An arginine on one helix of the sugar diacid regulator from Pseudomonadota was the landmark of this binding site, with a stretch of the starting nanobody's CDR3 loop draped over it. Beyond it lay a patch of leucines and aromatic rings, bordered by acidic residues.

Target, possibly a single domain of the protein: MRINESSRLRVRIALGNYFIGPGSLVRSYRTARTTMAVGKQRMPGSWAYYYQDLMLPVLLGSLRSGWQADELARPLERLKAMDGNGLLLRTLNAWFLNNVQPTATAKALYIHRNTLEYRLNRISELTGLNLANFDARLLLYVGLQLDED

Starting nanobody: EVQLVESGGGLVRAGGSLRLSCAASLRIVFPLGVYMGWFRQDPGKEREFVAAINILGGRTSYPDSVKGRFTISKDNARNAVYLQMNNLKPEDTAVYYCAVGLYKLSSPFLYIYWGQGTQVTVSS

This is the structural model for those sequences.
Amino acid sequence: MRINESSRLRVRIALGNYFIGPGSLVRSYRTARTTMAVGKQRMPGSWAYYYQDLMLPVLLGSLRSGWQADELARPLERLKAMDGNGLLLRTLNAWFLNNVQPTATAKALYIHRNTLEYRLNRISELTGLNLANFDARLLLYVGLQLDED
Amino acid sequence: EVQLVESGGGLVRAGGSLRLSCAASLRIVFPLGVYMGWFRQDPGKEREFVAAINILGGRTSYPDSVKGRFTISKDNARNAVYLQMNNLKPEDTAVYYCAVGLYKLSSPFLYIYWGQGTQVTVSS
């Protein structure tokens, strides 16, 4: 992924090229503040935080409130409503954790591939997302990341 | 297959500090936004949530019983997490487990890979 350079804030906070890219001091400052906050929370022992290393969590953080977050959460809400014991959610978790690889996922869950396939089809039905489609997998993955307030 | 190895447990006096480490063997590209967490267990009880960190979101989570005393951190280059435990109390005595999952900070059911555990004993 391409990176942005930092702004004239070349001291410790404005490390990296991102802070220069937009040209707006307000935007550069806000990005630096968010990068610092995320970096302190994730790597409290570090003295320097770089937006490029933290880009995804910084960007996802900006989506945590508003109609966009609500829409991203909706398929997962549908799944959770019908997943009383959390078995499908656990299966989904293992699936993404194993890079959507069926053999590795089934092994991690100590189940047969056929059982995994059944559960993934059930997840697809309940979320309304075709999990063979990359965009659908991406939507569901981002929804999982935003659900943890 | 992901394997988790905890270390750093031991015996410490009340008020003391310990730092636990959990190293993961790599089959998983760590930057995919996993949750890594610490749980603890007394004999005969359920595993109790202690700390978790979301790799993508950057959020950490702690129950009130350890908040302010324990700090979870990570080292992406080493695929490892650390639990700094300060001002330890006798009630912190337990076997501490490292775990990896993708969703939910506090539910052990949603964590997929677990370590073997490391004993922490806090004497008065």

Numbering runs sequentially along each chain, without an antibody scheme. All structures and binding outcomes here are predictions, with no affinity measurements behind them.

The landmark, target Arg90, was engaged by binder residues 109 to 112, while binder Leu102 lay against target Asn93, Phe96 and Tyr141. Each design carried replacements in the binder and was compared with the parent sequence, the best obtained up to then.

## Design 1: positions 56 and 57

Leu56Arg/Gly57Ser left predicted affinity about level, and the parent sequence stayed. In CDR2, the leucine had packed against target Leu56 and Gln145, its backbone hydrogen-bonded to target Arg42. Both new residues only grazed the target, suggesting that those contacts contributed little.

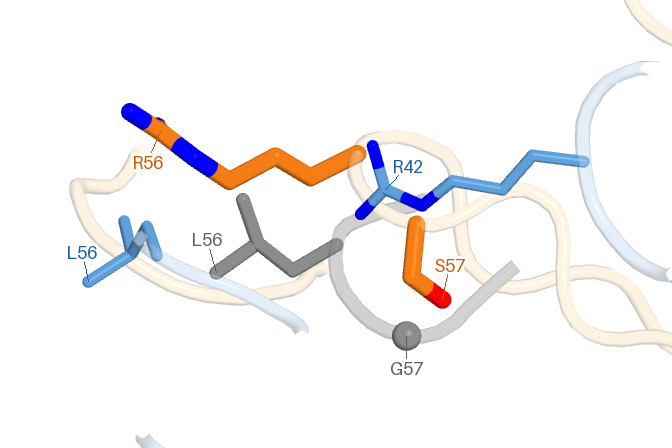
Leu56Arg/Gly57Ser near target Arg42 and Leu56, with the old binder laid onto the new pose; old side chains are gray, new ones orange and target residues blue. The close-ups each come from a single predicted structure, whose polar contacts are dashed; only those that persist from model to model count as bonds in the text.

## Design 2: positions 102 and 104

Computed binding went down with Leu102Gln/Lys104Arg, and no reliable pose emerged. Glutamine put a polar amide where leucine had met the target's aromatic rings, a plausible cost. Arginine retained the positive charge that had lain near target Lys80 and Glu148.

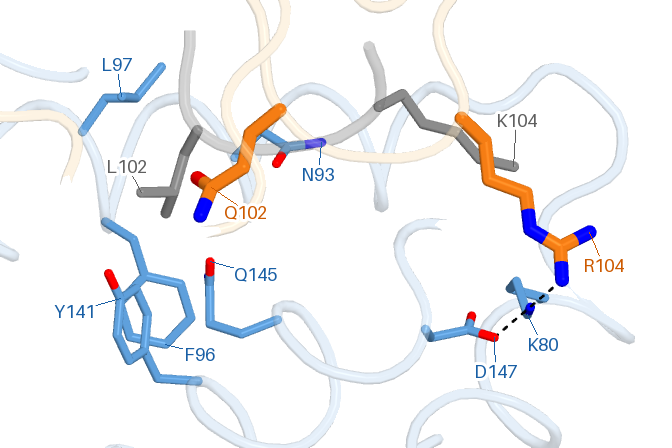
Leu102Gln/Lys104Arg with target Lys80, Phe96, Tyr141 and Asp147.

## Design 3: positions 102 and 110

Leu102Trp/Leu110Gly was expected to reduce affinity. The binder could not be placed with confidence. Tryptophan may have been too large for the space beside target Phe96, while glycine removed the side chain that had covered target Leu89 and Arg90.

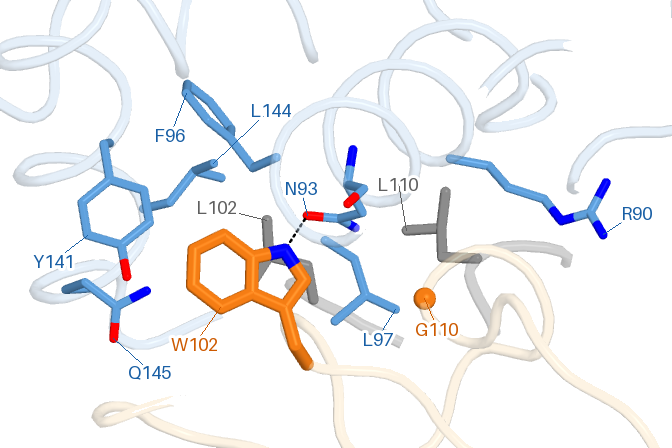
Leu102Trp/Leu110Gly with target Arg90, Asn93, Phe96 and Tyr141.

## Design 4: positions 112 and 113

With Ile112Tyr/Tyr113Glu, the modelled interface deteriorated, leaving the pose uncertain. Both original CDR3 residues had rested on target Leu97, and the tyrosine had hydrogen-bonded to target Asn98. A bulkier ring and a carboxylate probably suited this largely nonpolar surface less well.

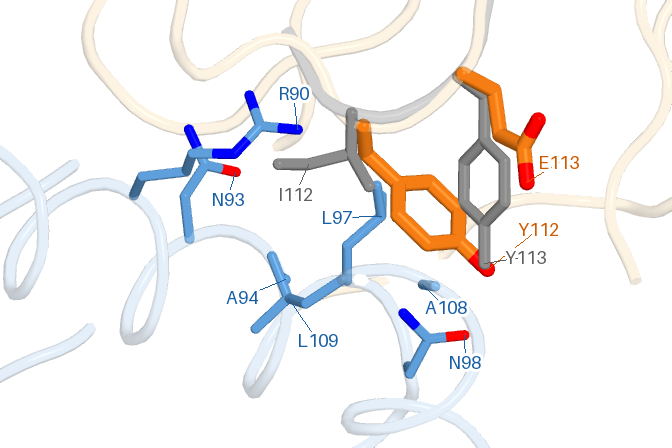
Ile112Tyr/Tyr113Glu laid onto the earlier pose, with target Ala94, Leu97, Asn98 and Ala108.

## Design 5: positions 32 and 100

Predicted affinity fell for Leu32Met/Val100Phe, which yielded no dependable pose. In CDR1, Leu32 had made a backbone hydrogen bond to target Tyr141; in CDR3, Val100 had touched target Leu97. Both replacements preserved hydrophobicity, so shape may have been the difficulty.

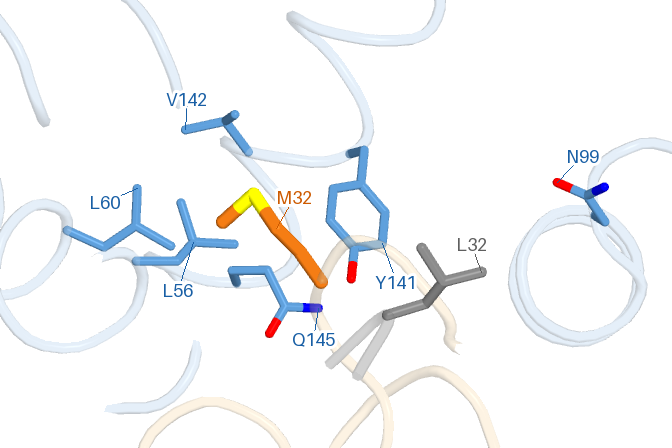
Leu32Met laid onto the earlier pose, with target Leu56, Leu60 and Tyr141.

## Design 6: positions 57 and 110

Gly57Ile/Leu110Trp made no appreciable difference to computed binding and was not retained. The pose shifted, with isoleucine packing on target Arg42 and Pro57, where glycine had made scant contact. Tryptophan covered target Gly86, Leu89 and Arg90, but the backbone hydrogen bond to target Asn93 disappeared. Gains and losses may have cancelled.

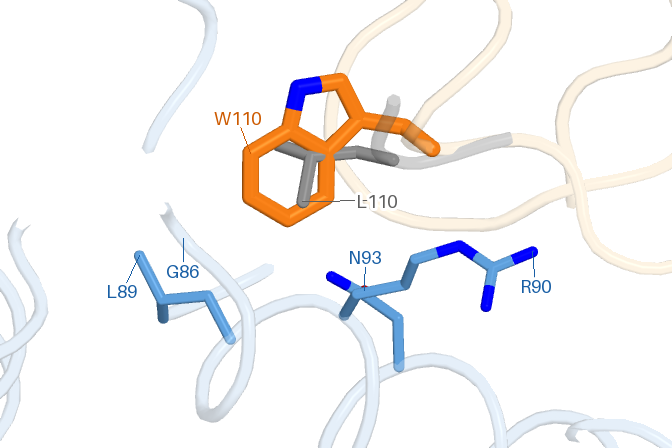
Leu110Trp with target Gly86, Leu89, Arg90 and Asn93.

## Design 7: positions 101, 102 and 110

The modelled interface deteriorated under Gly101Ser/Leu102Trp/Leu110Glu, and no trustworthy pose was found. Serine enlarged a residue that had only brushed target Asn93 and Leu97, and tryptophan again added bulk at 102. Glutamate might have paired with target Arg90, but offered a poor partner for neighboring Leu89.

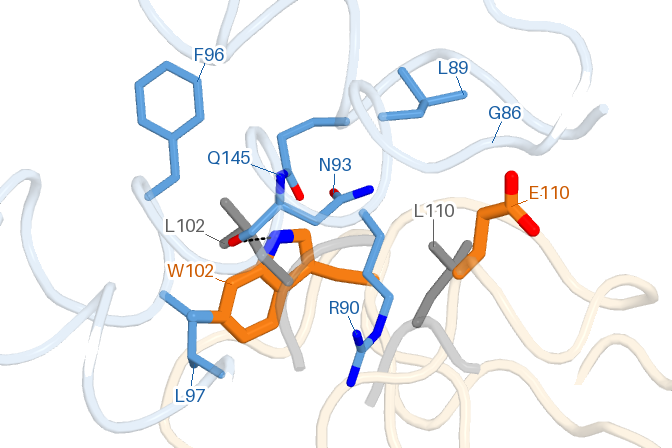
Leu102Trp/Leu110Glu with target Leu89, Arg90, Asn93 and Phe96.

## Design 8: positions 28 and 110

Predicted affinity rose with Ile28Thr/Leu110Phe, which became the parent sequence. Phenylalanine kept leucine's packing on target Leu89 and Arg90 and its backbone bond to Asn93, perhaps covering them more fully. Neither residue at CDR1 position 28 made steady contact. Elsewhere, binder Pro31 settled against target Leu97 and Tyr141, and binder Arg59 against target Arg42, so the benefit may have been partly indirect.

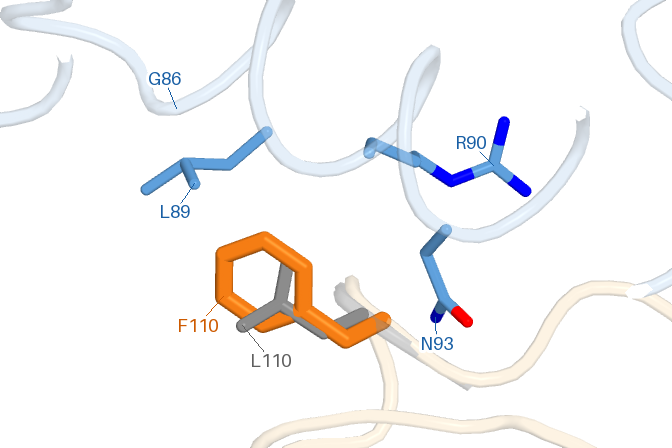
Leu110Phe with target Gly86, Leu89, Arg90 and Asn93.

## Design 9: positions 109 and 110

Phe109Thr/Phe110Leu sent computed binding sharply down, with no settled pose. Besides restoring the earlier leucine, it removed the ring that had lain on target Gly86 and Arg90. Because Leu110 had supported a pose before, the short, polar threonine was the likelier cause of its loss.

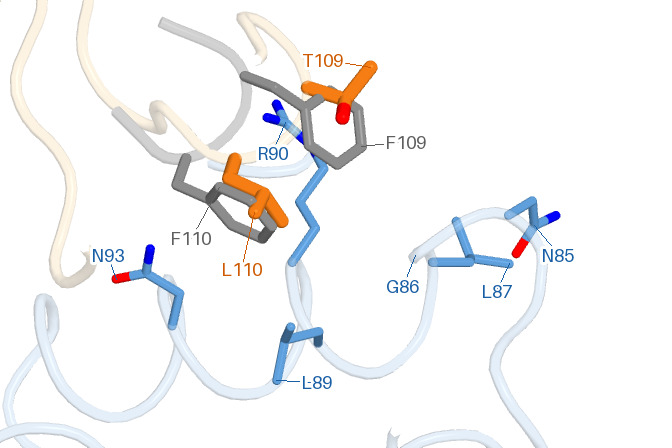
Phe109Thr/Phe110Leu with target Gly86, Leu89, Arg90 and Asn93.

## Design 10: positions 109 and 112

Phe109His/Ile112Asn was expected to reduce affinity greatly. Its placement was unresolved. Both original side chains had packed on target Arg90, and isoleucine had also reached Ala94 and Leu97. Arginine has a hydrocarbon stem beneath its charged tip, and the more polar replacements probably covered it poorly.

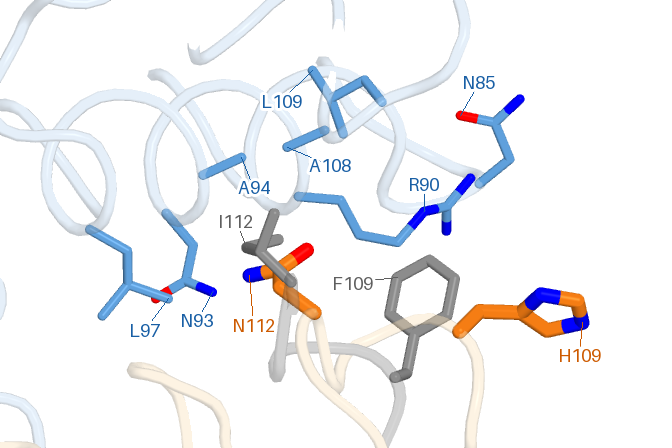
Phe109His/Ile112Asn with target Arg90, Ala94 and Leu97.

## Design 11: positions 58 and 102

For Gly58Val/Leu102Met the modelled interface improved, and both replacements were carried forward. Methionine kept the packing on target Asn93, Phe96, Leu97 and Tyr141, though not the backbone bond to Asn93; its flexible chain may have fitted better. Valine made no steady contact where glycine had skimmed target Gln41 and Arg42. Binder Tyr35 gained a hydrogen bond to target Glu148, and binder Arg59 no longer sat near the like charge of target Arg64.

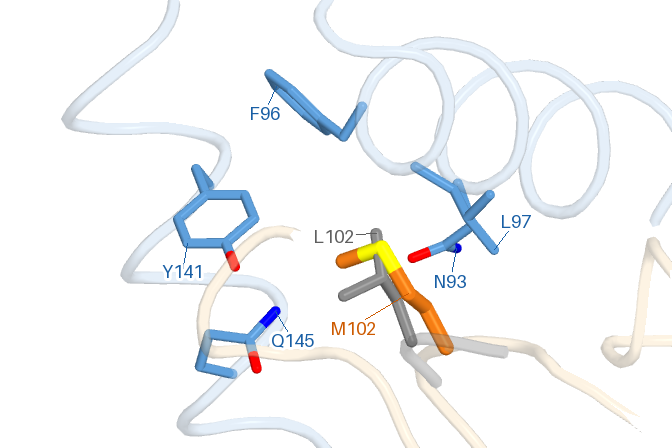
Leu102Met with target Asn93, Phe96, Leu97 and Tyr141.

## Design 12: positions 56, 107 and 109

Computed binding went up with Leu56Val/Ser107Asp/Phe109Leu, the next parent sequence. Leucine reproduced phenylalanine's packing on target Gly86 and Arg90 and its backbone bond to Arg90, so a ring was unnecessary there. Binder positions 56 and 107 had no steady contacts before or after, leaving the gain unexplained.

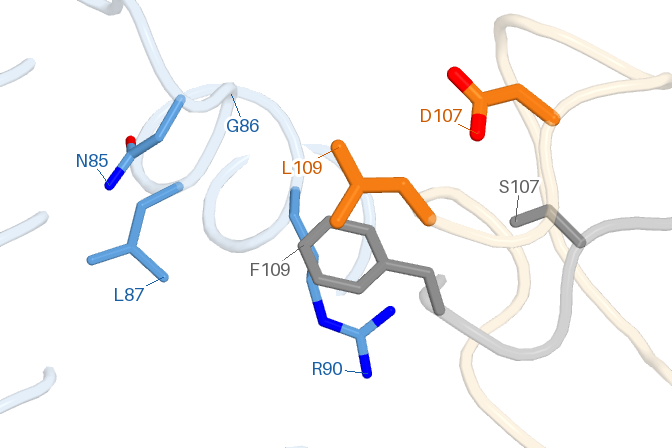
Ser107Asp/Phe109Leu with target Asn85, Gly86, Leu87 and Arg90.

## Design 13: positions 59 and 104

Predicted affinity fell steeply with Arg59Asn/Lys104His. The arginine and lysine had by now formed salt bridges to target Glu148 and Asp149, respectively. In a shifted pose, asparagine hydrogen-bonded to target Asp53, histidine merely packed on Asp149, and binder Gly33 and Tyr35 lost their hydrogen bonds. The target's acidic end apparently favored positive partners.

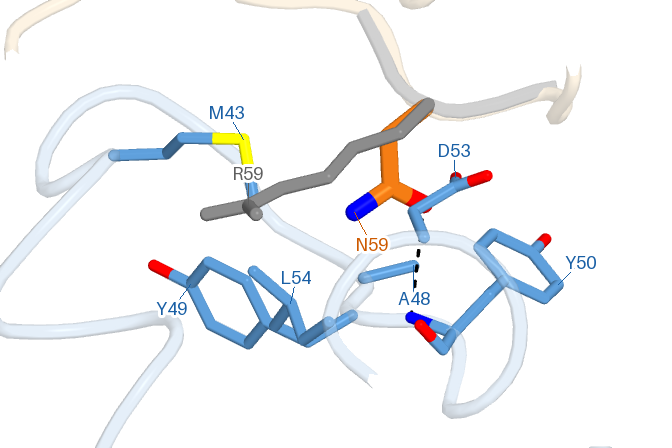
Arg59Asn near target Met43 and Asp53, with the old binder laid onto the new pose.

## Design 14: positions 109 and 113

Leu109Trp/Tyr113Val lowered computed binding. Tryptophan preserved leucine's contacts, added target Leu87 and hydrogen-bonded to the backbone of target Gly86. Valine, however, lost tyrosine's hold on target Leu97, Asn98 and Ala108, which probably outweighed those additions.

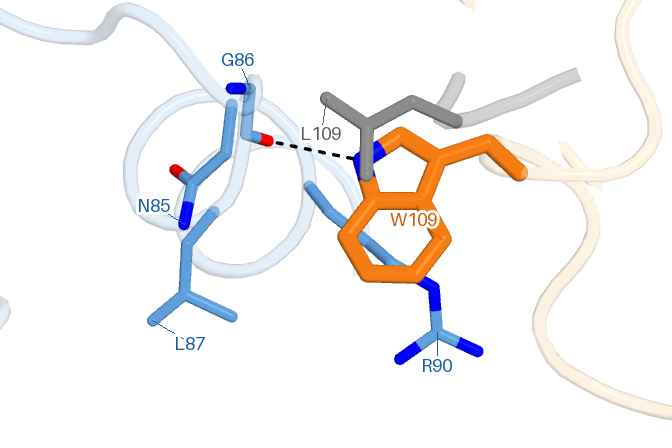
Leu109Trp with target Asn85, Gly86, Leu87 and Arg90.

## Design 15: positions 32, 33 and 102

The modelled interface deteriorated markedly with Leu32Met/Gly33Ala/Met102Phe, and no credible pose remained. Binder Leu32 had packed on target Pro57, and Gly33 had bonded through its backbone to target Tyr141. An added methyl group could have disturbed that backbone, while a rigid ring at 102 may have crowded target Phe96.

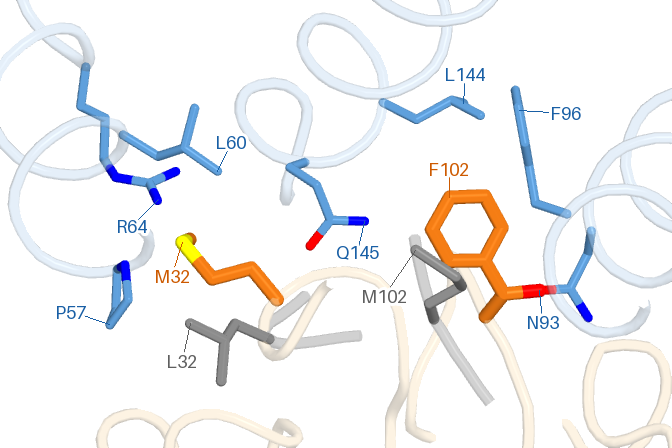
Leu32Met/Met102Phe with target Pro57, Leu60, Asn93 and Phe96.

## Design 16: positions 31 and 54

Pro31Trp/Asn54Lys was expected to enhance affinity and became the parent sequence. In CDR2, lysine replaced an asparagine without steady contacts and took over the salt bridge to target Glu148 from binder Arg59, which now lay against target Asp149. Tryptophan gave up proline's packing on target Leu97 and only brushed Tyr141. The added charge seemed the likelier contributor, although it was not tested alone.

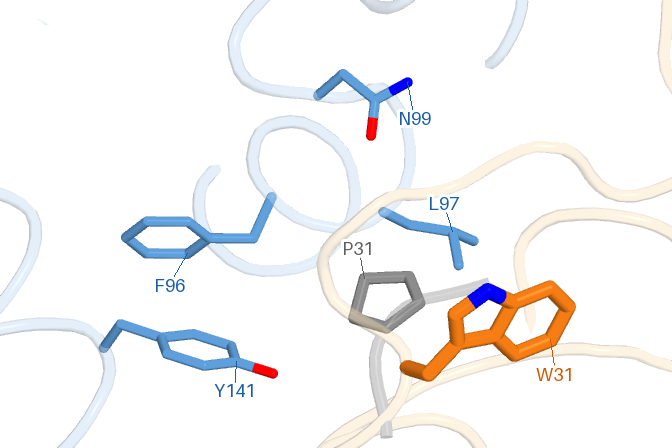
Pro31Trp with target Phe96, Leu97, Asn99 and Tyr141.

## Design 17: positions 105 and 113

With Leu105Phe/Tyr113Gln, predicted affinity fell substantially. Phenylalanine packed on target Asp149, which leucine had scarcely reached, but binder Arg59 lost its contact there and binder Tyr35 its bond to target Glu148. Glutamine retained only a glancing contact with target Ala108, surrendering tyrosine's packing and hydrogen bond. Losses at both sites plausibly contributed.

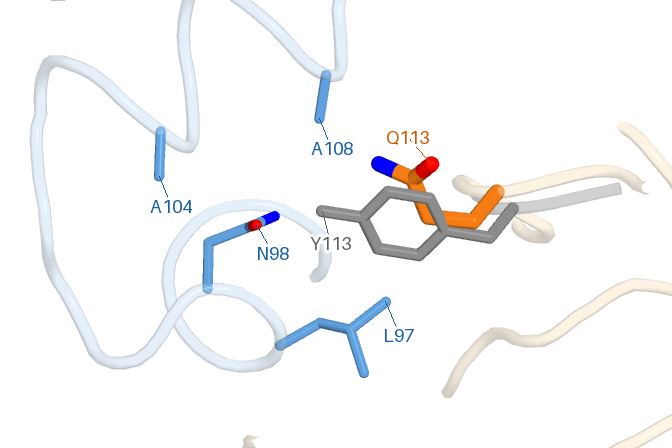
Tyr113Gln with target Leu97, Asn98, Ala104 and Ala108.

## The resulting binder

Design 16 was the best overall, with a confidently modelled interface and predicted binding far above that of the start. It combined the replacements of designs 8, 11, 12 and 16.

Final nanobody: EVQLVESGGGLVRAGGSLRLSCAASLRTVFWLGVYMGWFRQDPGKEREFVAAIKIVGVRTSYPDSVKGRFTISKDNARNAVYLQMNNLKPEDTAVYYCAVGMYKLSDPLFYIYWGQGTQVTVSS

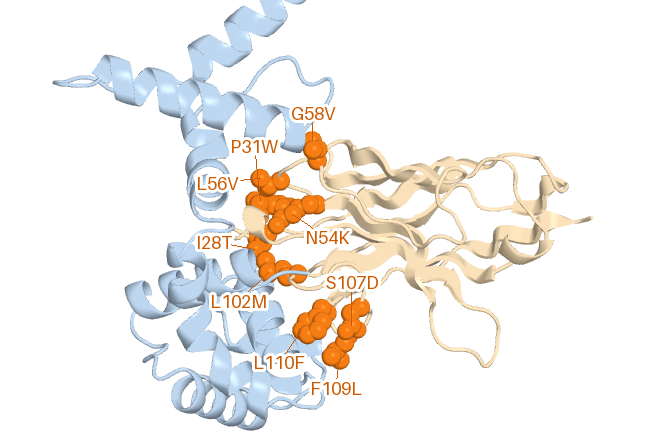
The final complex, with the target pale blue, the binder pale orange and side chains that differ from the start as orange spheres.

Because replacements always came in groups, individual preferences remained inferences. The predictions favored nonpolar cover for target Arg90, Leu89 and Leu97, supplied by binder Leu109, Phe110 and Ile112. They also favored a flexible hydrophobic residue at 102 beside target Phe96, and tyrosine at 113 to combine packing with a hydrogen bond to target Asn98.

In the final model, binder Phe30, Leu32 and Gly33 gathered around target Tyr141, and Thr28 hydrogen-bonded to target Asn99. The acidic stretch from target Asp147 to Asp149 was best matched by positive residues at binder positions 54, 59 and 104, with hydrogen bonds from binder Tyr35 and Tyr103.

The predictions disfavored designs that put polar residues at 109, 110 or 112, rings or glutamine at 102, or methionine at 32, as well as those that removed Tyr113 or the positive charges facing the target's acidic end.